Editing a minibinder against a Bacteroidota phosphoribulokinase/uridine kinase domain-containing protein

Target sequence: MYENVLIINKKHKKAAKTILEKVLAEKTEKYIIAISGEVGAGKAEIAHVLGRKLKKRGIKLKTMYLDNYYKIPPALRTEWRKEHGLDSIGPHEINWEQVKKNVHDFIEGNRSIMPLVDLMNDQVDQLMTDFKNIEILIISGLYAIELEEADLKVFIELTYRETLDVQRESEKEELDDFRMKVLEQEHKAVQALKHKADFFVDFDTALEIFHL

Starting minibinder sequence: GIPMIEAQIATVQAQMATLEGSVDIKWAAEDEGEPDTDQSGYTLPELLAMLVVLDEMEDALDEELDKAEEAAQ

Predicted structure:
């Protein structure tokens, strides 16, 4: 996650603890956790805390970030979307063939080559991962619960409208008019997947009161 | 006060991140035959036990922060 510093607070830790309890009760030799939610909802933060809690128990894991699996590289994506319209925004932007190949390698315990976006050099690099002894795969991204192979499908209910301040602070992109239209389209696409969730993270709507 | 508790939480989180790095190195050495370049001086069981203790300390500090925030307003 280039240039992003994770800001982990109590809500992320509480959510990760609840997810951990379910994982420990249901875990098999190869177990897949998909974490979906809108921009700024806390997917990476929850995945990181969950990962730490698994590690301390001696459980080996890897995290796949779907941000690395877009068909159109980050530098070209905004212009591509402008040229092809807002309807082009959604799960079809993800290279699911590559995702499923890497997921299959996890299930089989194979060595796998996974994409890693390098924003600094405007390139998509390749990262070798050996899944032989990896017991848990965490898949984090807007549309992660689309993946049928996931054993636990987690949906974070916080919407992009509630996370605008977080986005401004971590900003890789300005929140201009087009970006707001992209966020709205992603919101619609993410909400359309909510019915696939096994487990919901519902941050108290009164969290804004506690944060004041 | 609240800033002191927050600083303690940040310190514990940094300590955990360091130990996680050591665990990653040792697991790679164990599983892939990579050189064990970990400089911590601890064994893998010791590292895992220390992570458990630090995680418990973070939980306790989170509770202290809750109490301090309630007392403030």
């Amino acid at each position: 996650m280039y240039e992003n510093v994770l800001i982990i607070n109590k809500k992320h830790k509480k959510a990760a603890k609840t997810i951990l309890e379910k994982v420990l009760a249901e875990k098999t030799e190869k177990y897949i956790i998909a974490i979906s939610g809108e921009v700024g909802a806390g997917k990476a933060e929850i995945a990181h805390v969950l990962g730490r809690k698994l590690k301390k128990r001696g459980i080996k894991l890897k995290t796949m970030y779907l941000d690395n699996y877009y068909k159109i590289p980050p530098a070209l994506r905004t212009e591509w979307r402008k040229e092809h319209g807002l309807d082009s925004i959604g799960p079809h932007e993800i290279n699911w063939e590559q995702v499923k190949k890497n997921v299959h390698d996890f299930i089989e315990g194979n060595r796998s080559i996974m994409p890693l976006v390098d924003l600094m050099n405007d390139q998509v690099d390749q990262l070798m991962t050996d899944f032989k002894n990896i017991e848990i795969l965490i898949i984090s991204g807007l549309y992660a619960i689309e993946l049928e192979e996931a054993d636990l499908k987690v949906f974070i209910e916080l919407t992009y409208r509630e996370t605008l301040d977080v986005q401004r602070e971590s900003e890789k992109e300005e929140l201009d008019d087009f970006r707001m239209k992209v966020l709205e389209q992603e919101h619609k696409a993410v909400q359309a997947l909510k019915h696939k969730a096994d487990f919901f993270v519902d941050f108290d709507t009164a969290l804004e009161i506690f944060h004041l | 006060g609240i800033p002191m508790i927050e600083a303690q939480i940040a310190t514990v989180q940094a300590q955990m991140a360091t130990l996680e790095g050591s665990v990653d190195i040792k697991w790679a050495a164990e599983d892939e035959g990579e050189p064990d370049t970990d400089q911590s001086g601890y064994t893998l069981p010791e590292l895992l036990a220390m992570l458990v203790v630090l995680d418990e300390m973070e939980d306790a500090l989170d509770e202290e922060l809750d109490k301090a925030e309630e007392a403030a307003q």

All structures and binding effects described here are computed predictions, and none is an experimental result.

Relative to the starting sequence, our first working design, Q13E is predicted to bind far worse. Binder Q13, in helix 1, only grazes target I8 and K13, yet with glutamate there the model cannot place the binder with confidence. Such light contacts do not explain so large a loss.

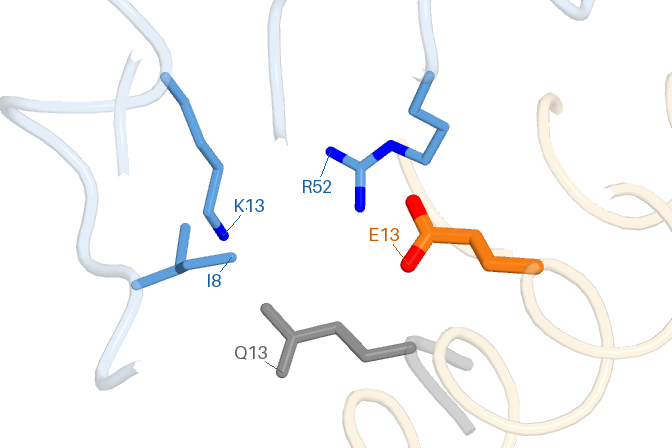
Q13E is laid onto the working design's pose near target I8, K13 and R52, with the old side chain gray, the new one orange and target residues blue. Each close-up shows one of several predicted models, with close polar atoms joined by dashes; some don't hold up in repeat predictions, and the text doesn't count them.

Should M16D be made, recognition of the target is expected to deteriorate sharply. Binder M16, in helix 1, rests against target R52, and the variant has no reliable bound arrangement. Aspartate could in principle pair with arginine, but it may be too short and polar to replace methionine's flexible, nonpolar surface.

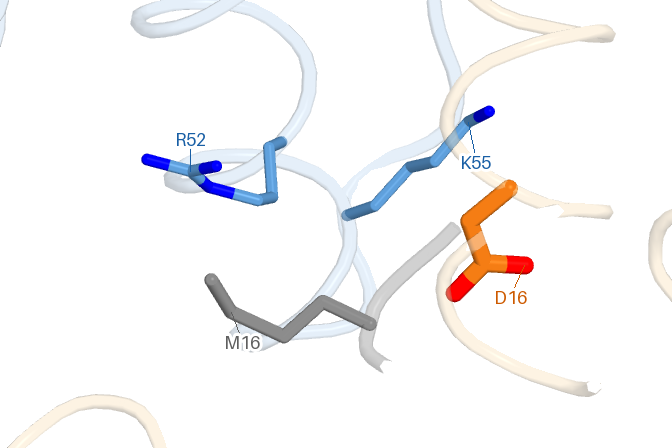
M16D is overlaid on the working design's pose beside target R52 and K55.

Our model suggests that Q15M/D66E hardly affects recognition of the target. Binder position 15, in helix 1, makes no lasting target contact with either side chain. In helix 2, D66 lies against target K10 and forms a salt bridge with it, whereas the longer E66 pairs with target K14. Trading one lysine for another may be an even exchange, and neither edit is kept.

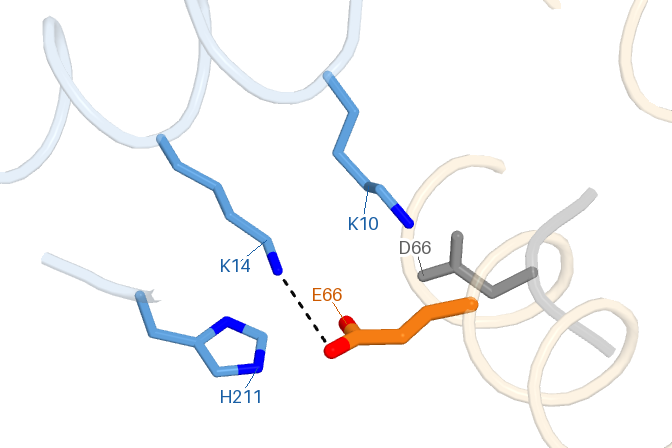
D66E is shown with target K10, K14 and H211.

What is modeled in this case is Q13E/M57T, and it appears to impair binding severely. Binder M57, in helix 2, has no stable contact with the target, and Q13 merely brushes it. As with Q13E alone, no convincing complex emerges, so M57T offers no rescue and its own effect remains unknown.

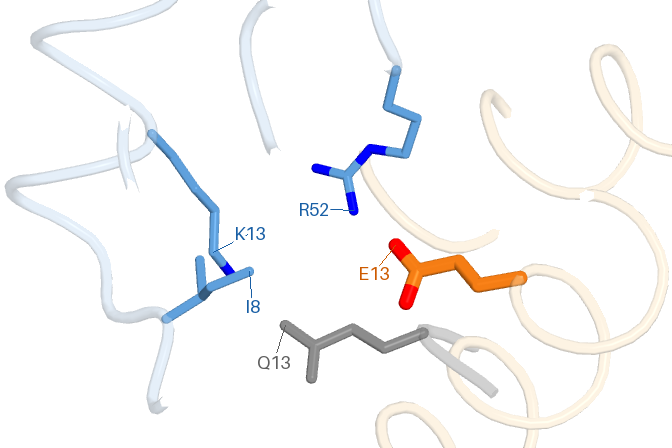
Q13E is placed on the working design's pose with target I8, K13 and R52.

Relative to the working design, D59Q is predicted to bind far worse. Binder D59, in helix 2, forms a salt bridge with target K17. Glutamine can still make hydrogen bonds but carries no charge, and the binder's placement becomes uncertain, suggesting that polarity alone is not enough here.

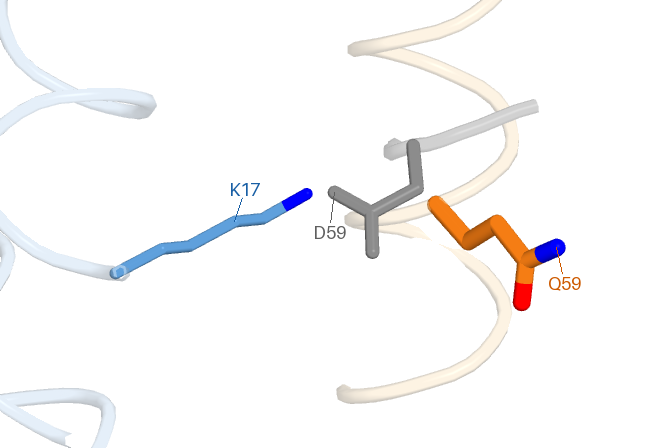
D59Q is overlaid on the working design's pose next to target K17.

Should W27E be made, predicted recognition will deteriorate greatly. Binder W27, in helix 1, spreads its ring across target K55 and the loop residues G58 and K60. With glutamate, the model finds no dependable fit. An acid might seem suited to those lysines, but it probably cannot replace a broad ring covering their hydrocarbon stems and the surface left open by glycine.

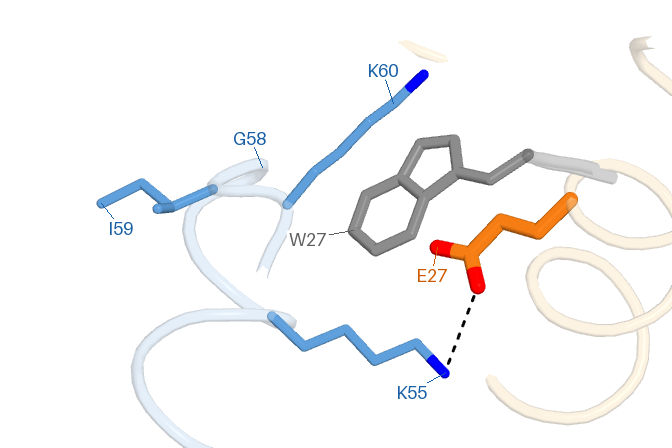
W27E is shown with target K55, G58, I59 and K60.

Our model suggests that D55W/D62E strongly hinders recognition. Both edits lie in binder helix 2, where D55 forms salt bridges with target K53 and K56, and D62 with target K13. The variant cannot be positioned reliably. Putting a bulky, neutral ring between lysines is the more drastic change chemically, but this design cannot separate it from the lengthening of the acid at 62.

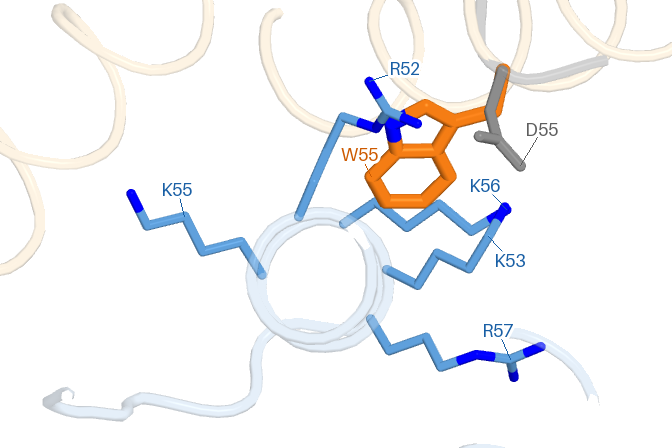
D55W is laid onto the working design's pose among target R52, K53, K55, K56 and R57.

Modeled next is D31E/P45E, which appears to impair binding. Binder D31, in helix 1, pairs with target K60 and both touches and hydrogen-bonds to target N133. E31 keeps the salt bridge and hydrogen bond but leans on K60 instead, while elsewhere binder E20 loses its bridge to target K55. Position 45, in binder helix 2, has no persistent target contact before or after. Either the longer acid or the loss of proline's rigidity could be shifting the fit.

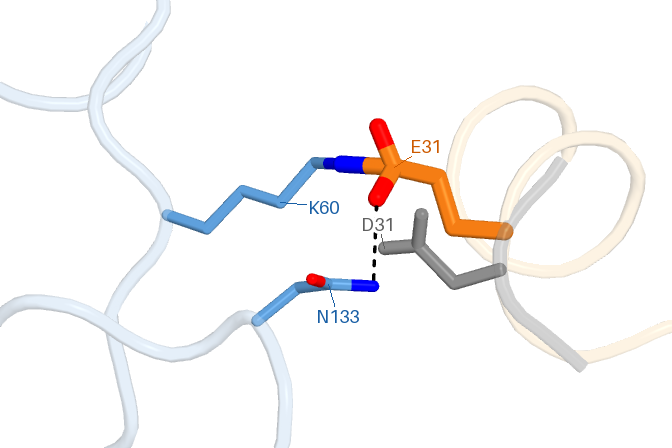
D31E is shown beside target K60 and N133.

Relative to the working design, E20D/D31E is expected to bind far worse. Binder E20, in helix 1, runs alongside target R52 and K55 and pairs with the latter, while D31 holds target K60 and N133. Both edits preserve charge, yet no well-defined complex results. Side-chain reach therefore seems to matter, though neither edit can be blamed alone.

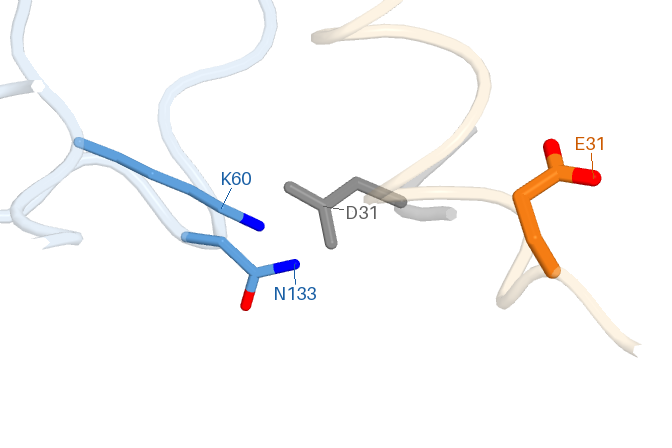
D31E is overlaid on the working design's pose with target K60 and N133.

Should D59K be made, recognition is predicted to deteriorate sharply. The edit puts a positive charge where binder D59 pairs with target K17, and the model no longer settles on a placement. Repulsion may contribute, but since neutral glutamine also fares badly, loss of the acid is the simplest shared explanation.

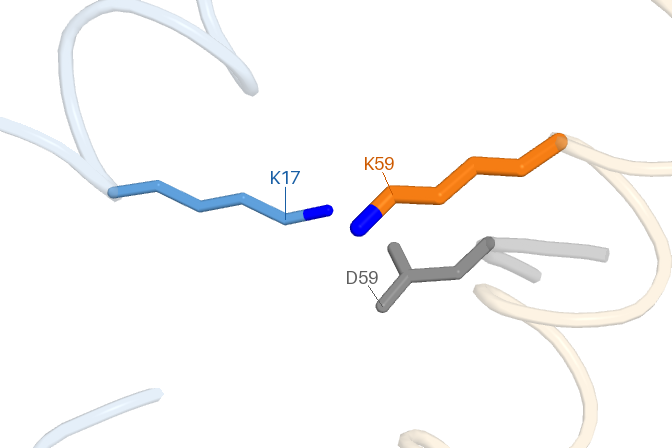
D59K is placed on the working design's pose beside target K17.

Our model suggests that W27D greatly hinders recognition. The binder again gives up the ring that covers target K55, G58 and K60, and again its bound position is uncertain. Acids of both lengths fare poorly, supporting the inference that this patch needs a broad surface more than another charge.

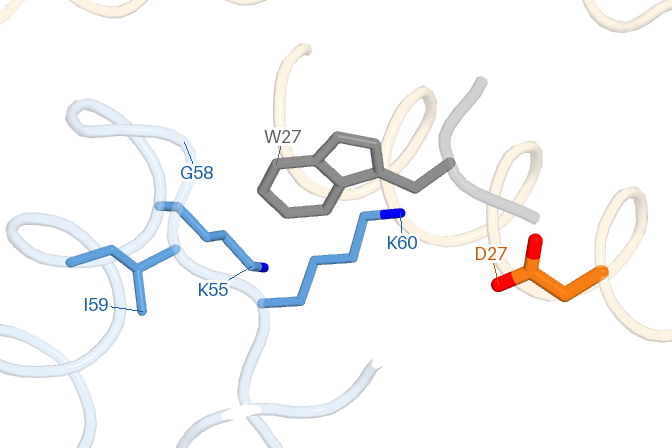
W27D is laid onto the working design's pose near target K55, G58, I59 and K60.

What is modeled here is E20W, and it appears to impair binding severely. Binder W20 lies against target R52, K55 and K56 but cannot form glutamate's salt bridge to K55. Its neighbors suffer too: binder M16 loses target R52, D24 loses its bridge to target K55, and W27 loses target G58. The large ring seems to unseat helix 1, and a new bridge from binder D59 to target K53 does not compensate.

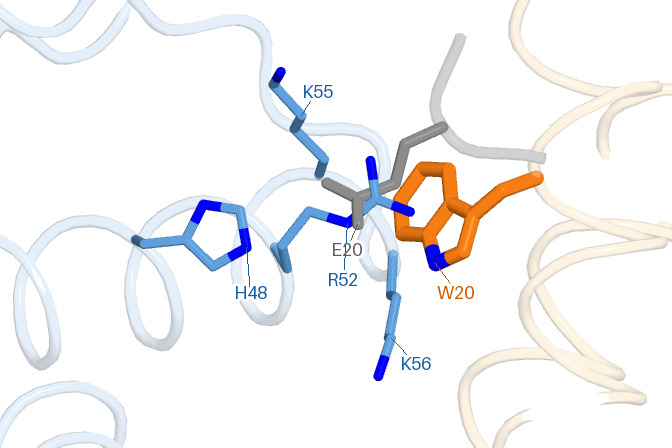
E20W is shown with target H48, R52, K55 and K56.

Relative to the working design, still the starting sequence, Q13E/D66E is predicted to bind far better, and both edits are carried forward. Binder E13 forms a salt bridge with target R52, while the acid at 66 switches from target K10 to K14. The contacts between them rearrange as well. Binder M16 moves from target R52 to K56, L48 gains contact with target G58, and D55 adds a bridge to target R57, while E20 gives up its packing against target R52 and its bridge to K55.

Recall that Q13E alone fares very badly, and that D66E alongside Q15M changes little. The benefit thus appears to depend on the combination, perhaps because the new glutamates together support a shifted seating of the binder.

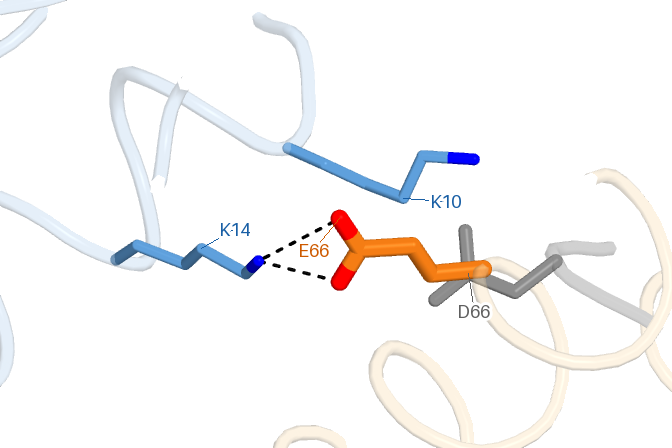
D66E is shown with target K10 and K14.

Should E58H/E69Q be made on this new working design, recognition is expected to deteriorate. In helix 2, binder E58 pairs with target K13 and E69 with target K10. H58 only brushes its lysine, and Q69 has no regular partner. Binder E66 gains contact with target K10, but D59 no longer nestles against target K17. The lost salt bridges are the likely cost, in unknown shares, and both edits are dropped.

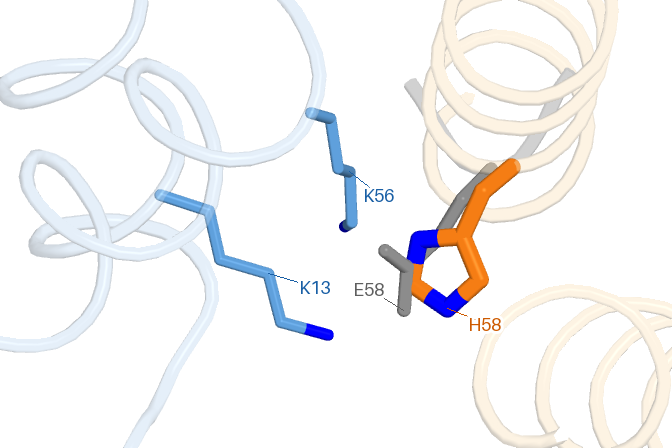
E58H is shown near target K13 and K56.

Our model suggests that V53A enhances recognition, and the edit joins the working design. Binder position 53 lies in helix 2 and makes no sustained target contact as valine or alanine, so the contacts do not explain the gain. Alanine favors helices more than branched valine does, which could help this helix hold its shape.

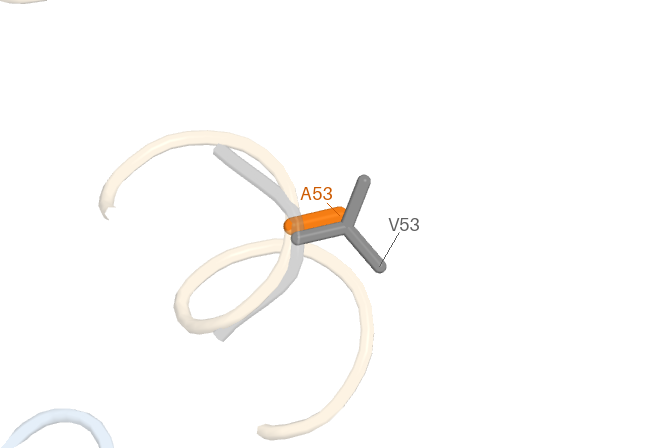
V53A is shown with no target residue close enough to draw.

What is modeled in this design is Q15M, and it appears to leave binding essentially unaffected. Neither glutamine nor methionine at this helix 1 position of the binder engages the target consistently, in agreement with the earlier Q15M/D66E design. The edit is not kept.

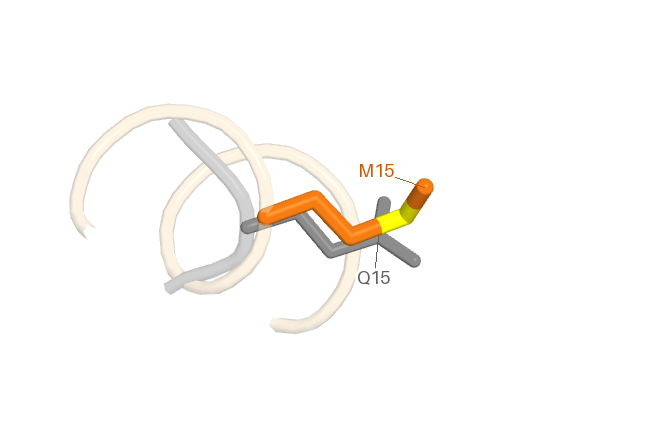
Q15M is shown with no target residue within drawing range.

The best design overall carries Q13E/V53A/D66E. It is predicted to bind far better than the start, and its interface is modeled with confidence.

Final sequence: GIPMIEAQIATVEAQMATLEGSVDIKWAAEDEGEPDTDQSGYTLPELLAMLVALDEMEDALDEELEKAEEAAQ

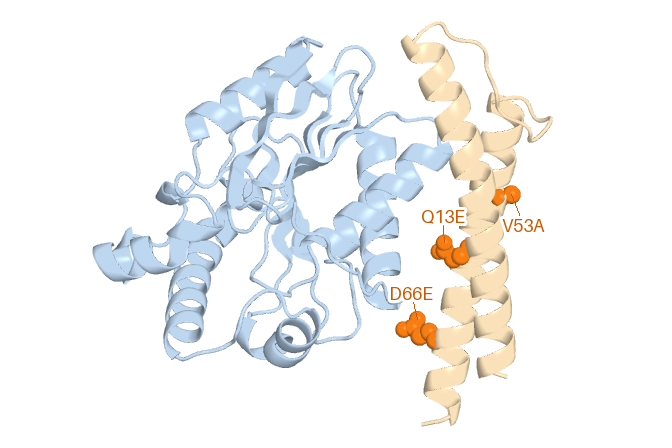
The final complex has the target in pale blue and the binder in pale orange, with the side chains changed by Q13E/V53A/D66E as orange spheres.

The predictions favor a binder that meets this lysine- and arginine-rich surface with well-placed acids. Along binder helix 2, D55 pairs with target K53, K56 and R57, D59 with target K17 and K53, E58 and D62 with target K13, E66 with target K14, and E69 with target K10. In helix 1 of the final design, E20 pairs with target R52, D24 with target K55, and E30 and D31 with target K60, with D31 also hydrogen-bonding to target N133. Glutamate at binder position 13 is favored only together with E66.

Among these charges, the predictions favor nonpolar surface: a broad aromatic ring at binder 27 over target K55, G58 and K60, and methionine at binder 16 against target K56. Binder V23, L48, L51 and V52 add packing along target K55 to G58, though no edit tests them. Away from the contacts, alanine is preferred to valine at binder 53, and position 15 tolerates methionine. The changes to avoid in the binder are acids at 16 or 27, a bulky ring at 20, and loss of the acid at 59. Paired edits also advise caution about removing the acids at 55, 58 and 69, or changing their length at 20, 31 and 62.